# Mutating a nanobody against a RelE/ParE family toxin

The nanobody covered a largely helical face of a type II toxin-antitoxin system RelE/ParE family toxin. Hydrophobic helix residues and a neighboring loop formed a nonpolar patch, with a lysine and two acidic residues at one edge.

Target sequence: MKVSIHAGQRFLERVIATRNYTCFDVNTAIAYLEKVLEDVVPTSRTAQFALPGFENYKVVYRDNNVITIIPKGDKHV

Starting nanobody (VHH, 117 residues): QVQLQESGGGLVQPGGSLRLSCAASGSVSSIKATGWYRQAPGKQREPVAISTDDDNTLYAEPVKGRFTISRDNAQNKVYLQMNSLKPEDTAVYYCWLYLSGRGRQSWGQGTQVTVSS

This is the structural model for those sequences.
């Protein structure tokens, strides 16, 4: 599946919790996400599923694209 | 199926260095990604460093420039070089592997790192 630039940015900001990231960092995040999600086969055109290694986060998926990454139903401060 | 054992933790003074090792044993398939996480008392486990099998590497902001993740694929080992240690780095450090095949991941039991004067 393809990972959007937006999802890469959310991964850096929310999951890795890094600021002042570069476009190189975003490309690295996209590559990481595509690698760890390559064997995931969603059962519908839209889905939300756990991010491997980061149990408090979900992947938002639509039509073979990772749209964003969000906290698992519970907003943390 | 796959067992991970961390080593190299301990007590160190601020500004010191430690090298953490993680040895994988058992039915180790291809490692797609690896990482180090840490958990301080009363806090959620947080990522420290993650890396793919083709060296796409990311570090958490508090450790950028101080920590380096690496691995030895021939020996199925992962390392974390920790330099310029600070008291806020005090935590249990966990090794994580994401293996080929859906949903296959493994966590280590953790090694304590304490940075105190």
């Amino acid at each position: 599946m393809k990972v959007s630039i937006h999802a890469g940015q959310r991964f850096l900001e929310r999951v890795i919790a890094t600021r002042n990231y570069t476009c190189f960092d975003v490309n690295t995040a996209i590559a990481y996400l595509e690698k760890v999600l390559e064997d995931v086969v969603p059962t519908s055109r839209t889905a939300q599923f756990a991010l491997p290694g980061f149990e408090n986060y979900k992947v938002v998926y639509r039509d073979n694209n990772v749209i964003t990454i969000i906290p698992k139903g519970d907003k943390h401060v | 199926q796959v067992q991970l054992q961390e080593s190299g933790g301990g007590l160190v003074q601020p500004g010191g260095s430690l090298r953490l090792s993680c040895a994988a044993s058992g039915s180790v398939s291809s490692i797609k990604a690896t990482g180090w996480y840490r958990q301080a008392p009363g806090k959620q486990r947080e990522p420290v460093a993650i890396s793919t099998d083709d060296d796409n590497t990311l570090y958490a902001e508090p450790v950028k420039g101080r920590f380096t993740i690496s691995r030895d694929n021939a020996q199925n080992k992962v390392y974390l070089q920790m330099n310029s240690l600070k008291p806020e780095d005090t935590a249990v450090y966990y090794c994580w592997l994401y293996l080929s095949g859906r949903g296959r991941q493994s966590w280590g039991q953790g090694t304590q790192v304490t940075v105190s004067s």

Nothing here was measured: the structures were predicted, and each mutation's effect was inferred from the modelled interface. Numbering runs sequentially along each chain, not by an antibody scheme. All mutations were in the binder, and each round was built on and compared with the reference, the best design up to that point.

## Round 1: Lys32→Gln

Computed binding went down with Lys32→Gln in CDR1. The lysine had formed salt bridges with target Glu38 and Asp39. Glutamine hydrogen-bonded to target Lys35 but lost both acidic partners, and the pose shifted. The missing positive charge was the likely cause.

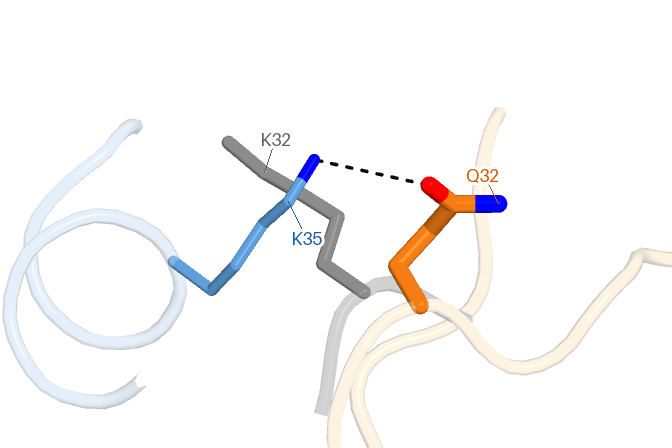
Lys32→Gln near target Lys35, with the old binder laid onto the new pose, the old side chain gray, the new one orange and the target blue. Each close-up shows one of several predicted models, with close polar atoms joined by dashes; a bond that most other predictions lack is treated as absent in the text.

## Round 2: Arg102→Trp

Arg102→Trp in CDR3 left predicted affinity about the same. Arginine had only grazed target Asp39, whereas tryptophan lay against target Val40, Phe49 and Pro52. The added nonpolar contact brought no evident benefit, so Arg102 stayed.

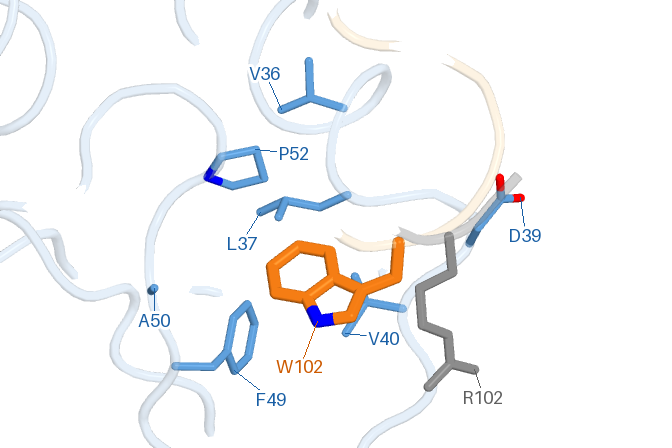
Arg102→Trp with target residues including Asp39, Val40, Phe49 and Pro52.

## Round 3: Ile50→Trp

The predicted effect of Ile50→Trp in CDR2 was strongly negative. Isoleucine had rested on target Phe11 and Tyr32. Tryptophan kept Tyr32 and reached target Ile16 and Phe54, but lost Phe11. Binder Pro47, Asn56 and Leu58 each lost a contact too, suggesting that the large ring disturbed the surrounding packing.

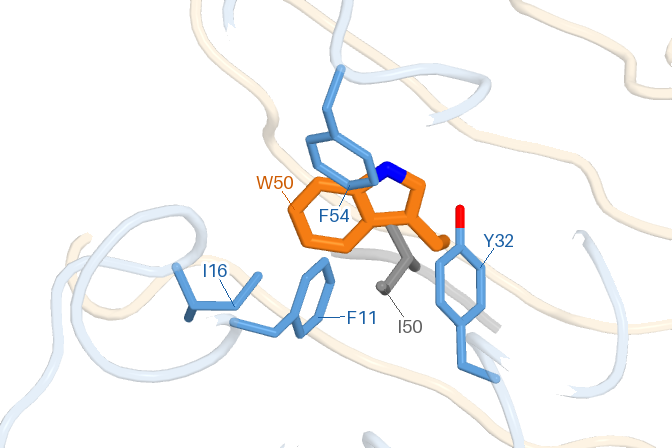
Ile50→Trp among target Phe11, Ile16, Tyr32 and Phe54.

## Round 4: Tyr98→Arg

Predicted affinity increased with Tyr98→Arg in CDR3, which entered the reference. Like tyrosine, arginine hydrogen-bonded to the backbone of target Val36 and touched target Pro52, but it also formed a salt bridge with target Asp39. That charge pairing probably outweighed the lost packing on Val36 and a lost hydrogen bond from binder Gln105.

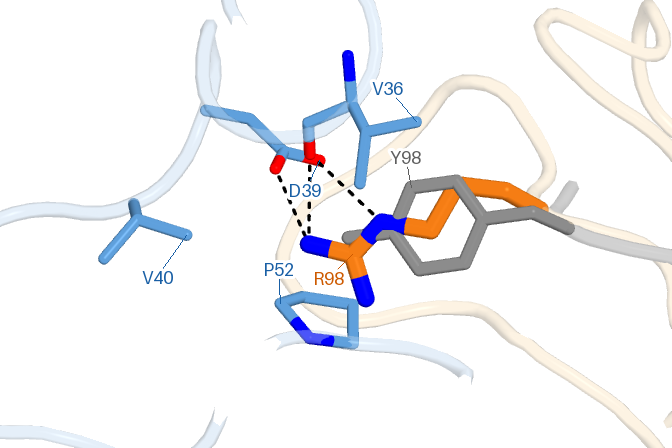
Tyr98→Arg beside target Val36, Asp39, Val40 and Pro52.

## Round 5: Ser51→Gly/Leu99→Phe

Computed binding was essentially unchanged by Ser51→Gly/Leu99→Phe, and the pair was not kept. CDR2 position 51 only brushed target Tyr32 with either residue. In CDR3, leucine had skimmed target Asp39 and phenylalanine found no steady partner, so both sites seemed peripheral.

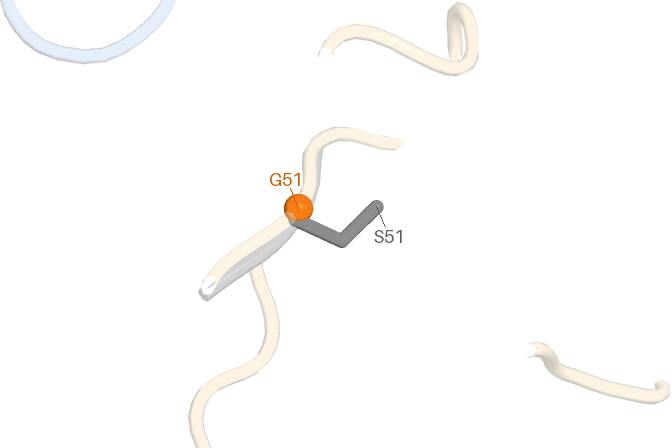
Ser51→Gly, with no target residue close enough to be drawn.

## Round 6: Lys32→Asn/Leu99→Trp

Lys32→Asn/Leu99→Trp decreased predicted affinity. Asparagine touched target Lys35 and hydrogen-bonded to target Glu38, but both salt bridges were gone. Trp99 was as marginal to target Asp39 as leucine had been. The contacts pointed to position 32, though this pair could not separate the two effects.

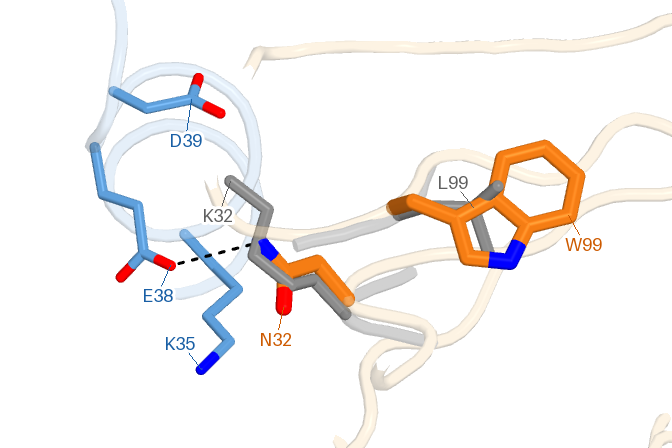
Lys32→Asn/Leu99→Trp near target Lys35, Glu38 and Asp39.

## Round 7: Lys32→Asn

With Lys32→Asn alone, computed binding also went down. Asparagine touched only target Lys35, and new contacts from binder Ala33 and Gln44 came with losses elsewhere. Two neutral amides had now fallen short of lysine, supporting a need for positive charge beside target Glu38 and Asp39.

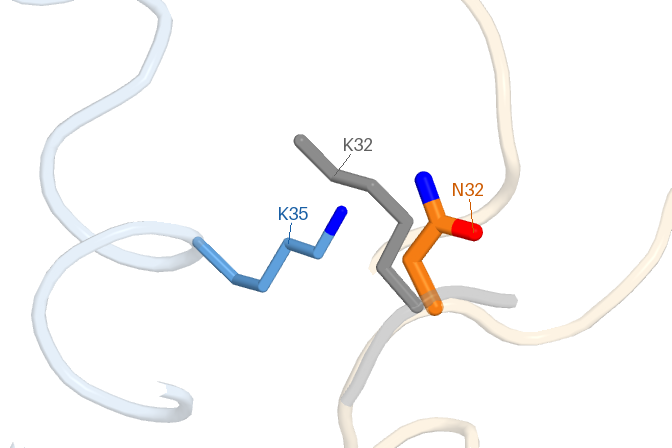
Lys32→Asn near target Lys35, with the old binder laid onto the new pose.

## Round 8: Asn56→Leu/Leu58→Lys

Asn56→Leu/Leu58→Lys in CDR2 had a large negative predicted effect, and the complex could not be modelled with confidence. Asparagine had lain against target Thr28 and Ala31, and leucine against target Phe11, Leu12, Thr28 and Ala29. Putting a charge on that mostly nonpolar surface was plausibly costly, but neither mutation was tried alone.

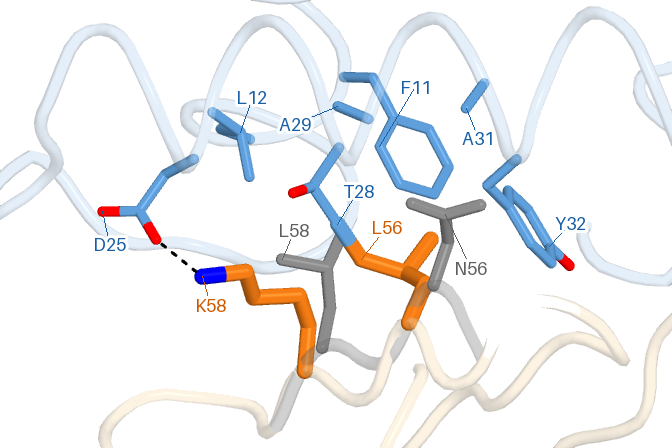
Asn56→Leu/Leu58→Lys with target residues including Phe11, Leu12, Thr28, Ala29 and Ala31.

## Round 9: Asp54→Glu/Tyr59→Phe

Computed binding went up with Asp54→Glu/Tyr59→Phe in CDR2, and both were carried forward. Aspartate had hardly reached target Lys35, while glutamate, one carbon longer, formed a salt bridge with it. Position 59 remained at the fringe of target Ile16. The extra reach offered an explanation, although the gain belonged to the pair.

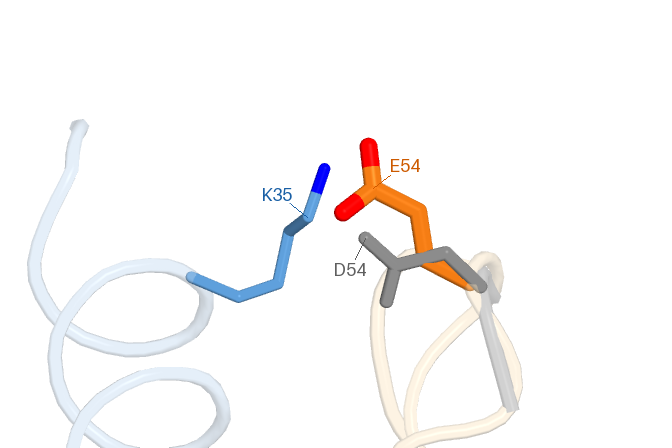
Asp54→Glu beside target Lys35.

## Round 10: Ala33→Gly

The predicted effect was negative for Ala33→Gly in CDR1. Alanine had lightly touched target Tyr32 and Val36, and glycine only Val36. CDR3 gained more contacts than it lost, so the contacts did not explain the drop. Greater backbone flexibility may have contributed.

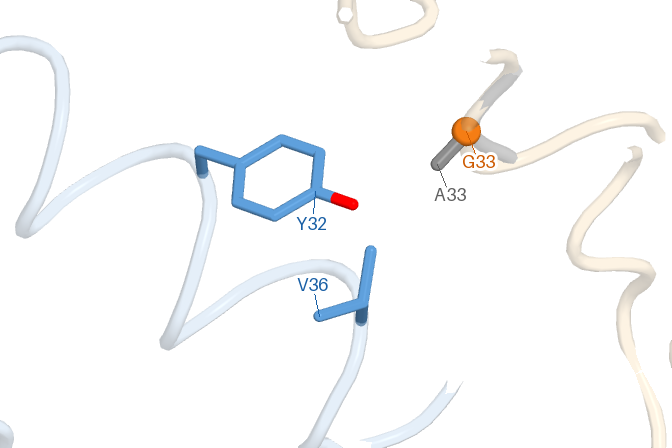
Ala33→Gly near target Tyr32 and Val36.

## Round 11: Thr57→Ile

Predicted affinity decreased with Thr57→Ile in CDR2. Neither side chain did more than graze target Thr28, yet binder Asp53 and Glu54 both lost their salt bridges with target Lys35. The cost therefore seemed indirect, perhaps through a change in how the loop sat.

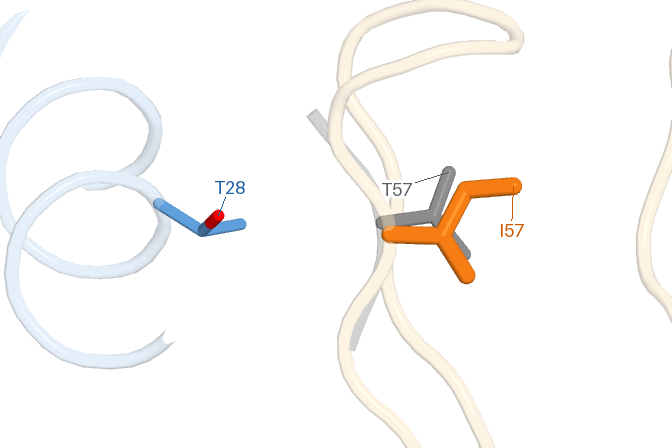
Thr57→Ile near target Thr28.

## Round 12: Ile50→Leu

Ile50→Leu had a positive predicted effect and joined the reference. Leucine kept the contacts with target Phe11 and Tyr32 and added target Phe54, while binder Arg98 gained packing on target Val36. With the same volume but a branch farther from the backbone, leucine apparently fitted the aromatic cluster better. The gain came despite the loss of binder Glu54's salt bridge.

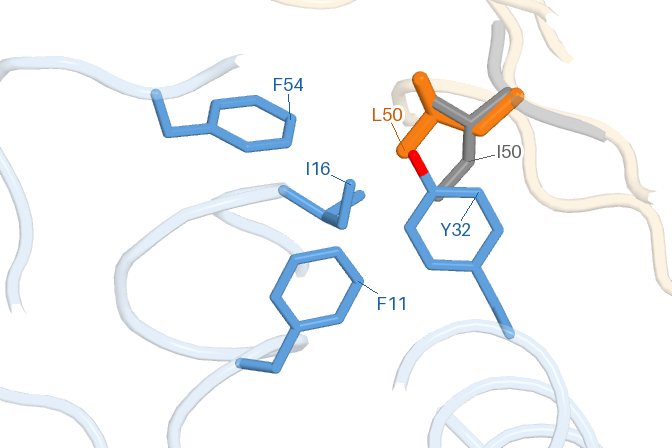
Ile50→Leu among target Phe11, Ile16, Tyr32 and Phe54.

## Round 13: Leu50→Ile/Arg98→Tyr

Computed binding went down sharply with Leu50→Ile/Arg98→Tyr, which restored two starting residues. Isoleucine touched all of leucine's partners plus target Ile16, so simple loss of contact was no explanation there. Tyrosine kept the hydrogen bond to the target Val36 backbone but gave up the salt bridge with target Asp39. The result agreed with rounds 4 and 12, without showing each mutation's share.

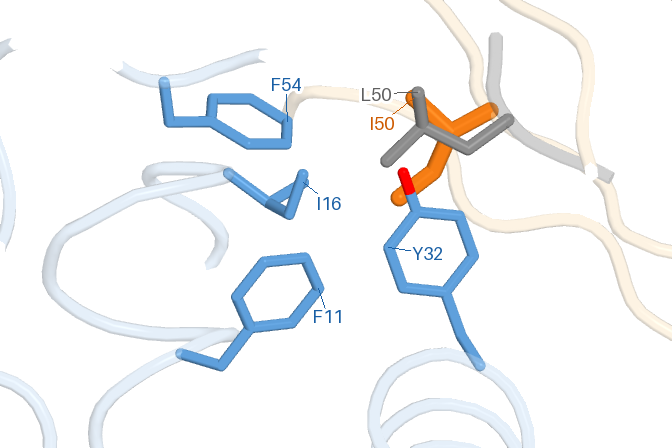
Leu50→Ile among target Phe11, Ile16, Tyr32 and Phe54.

## Round 14: Leu50→Phe

Leu50→Phe lowered predicted affinity. Like tryptophan earlier, phenylalanine touched target Ile16, Tyr32 and Phe54 but lost Phe11. Binder Arg98 also stopped packing against target Val36. A rigid ring seemed less suited to this hydrophobic site than a compact aliphatic chain.

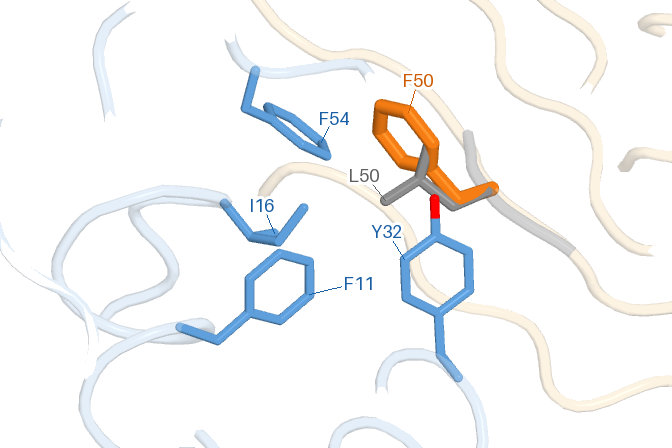
Leu50→Phe with target Phe11, Ile16, Tyr32 and Phe54.

## Round 15: Leu50→Tyr/Asp53→Gln

For Leu50→Tyr/Asp53→Gln, the predicted effect was strongly negative, and no reliable binding arrangement emerged. The pair put another ring where leucine had met the target's aromatic cluster and removed the CDR2 charge that had paired with target Lys35. Either could have been responsible.

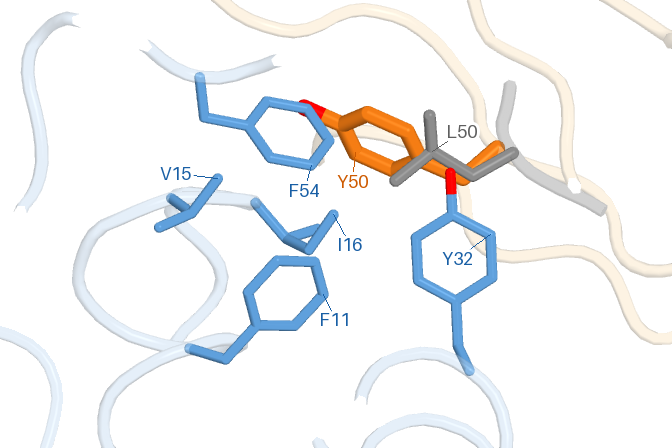
Leu50→Tyr with target Phe11, Val15, Ile16, Tyr32 and Phe54.

## Round 16: Trp96→Ser

Predicted affinity decreased greatly with Trp96→Ser in CDR3. Tryptophan had covered target Pro52 and Gly53, whereas serine made no lasting contact. Binder framework residue Tyr37 also lost its packing and hydrogen bond to that glycine. The broad ring probably both gripped the target loop and supported its contact with the framework.

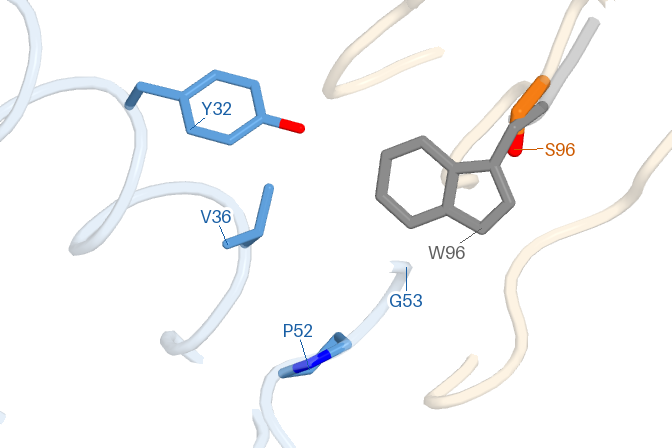
Trp96→Ser near target Tyr32, Val36, Pro52 and Gly53.

## Round 17: Asp53→Tyr

Asp53→Tyr in CDR2 sent computed binding down. Aspartate had lain against target Lys35 and formed a salt bridge with it, while tyrosine made no consistent target contact. A new backbone hydrogen bond from binder Gly101 to target Asp39 apparently did not make up for the lost charge pair.

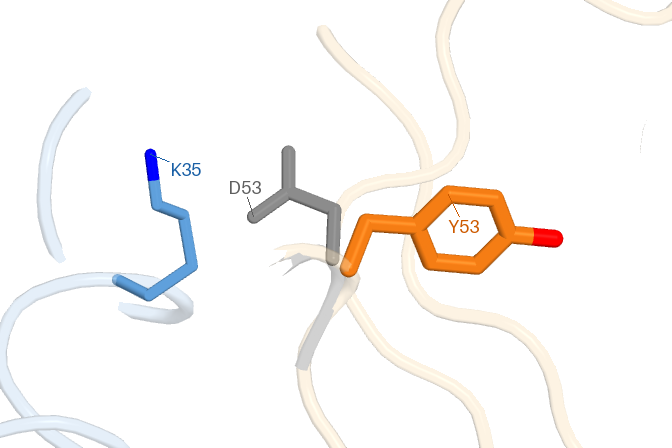
Asp53→Tyr beside target Lys35.

## Round 18: Lys32→Asn/Arg102→Lys

The predicted effect of Lys32→Asn/Arg102→Lys was negative. Asparagine hydrogen-bonded to target Glu38 and the backbone of target Lys35, but again the salt bridges were lost. Position 102 traded packing on target Val41 for a backbone hydrogen bond to target Asp39. Round 7 made position 32 the likelier cause, though Lys102 was never tried alone.

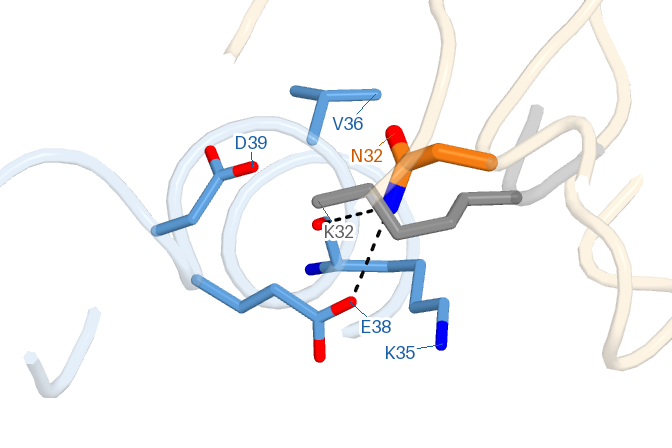
Lys32→Asn with target Lys35, Val36, Glu38 and Asp39.

## The final design

The best design came from round 12 and carried Ile50→Leu/Asp54→Glu/Tyr59→Phe/Tyr98→Arg. Its interface was modelled with confidence, and its computed binding was far above that of the start.

Final sequence: QVQLQESGGGLVQPGGSLRLSCAASGSVSSIKATGWYRQAPGKQREPVALSTDEDNTLFAEPVKGRFTISRDNAQNKVYLQMNSLKPEDTAVYYCWLRLSGRGRQSWGQGTQVTVSS

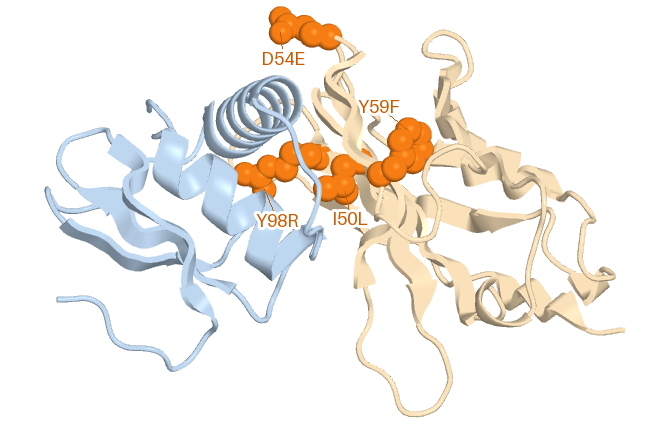
The whole final complex, with the target pale blue, the binder pale orange and side chains that differ from the start as orange spheres.

## What the target wants from a binder

The predictions favored complementary charges at the polar edge: binder Lys32 against target Glu38 and Asp39, binder Arg98 against target Asp39, and binder Asp53 against target Lys35. Glu54 and Phe59 helped as a pair, but neither made a firm contact in the final model.

On the nonpolar patch, they favored leucine at binder position 50, among target Phe11, Tyr32 and Phe54, and a broad tryptophan at binder position 96, over target Pro52 and Gly53. Binder Leu58 and framework residues Tyr37, Pro47 and Trp107 added packing, though none was varied alone.

Extra bulk at binder positions 99 and 102 brought no predicted gain, and even the lightly engaged Ala33 and Thr57 were better left in place. Above all, the predictions favored avoiding aromatic rings at binder position 50, a small residue at 96, and neutral replacements for the charges at 32, 53 and 98.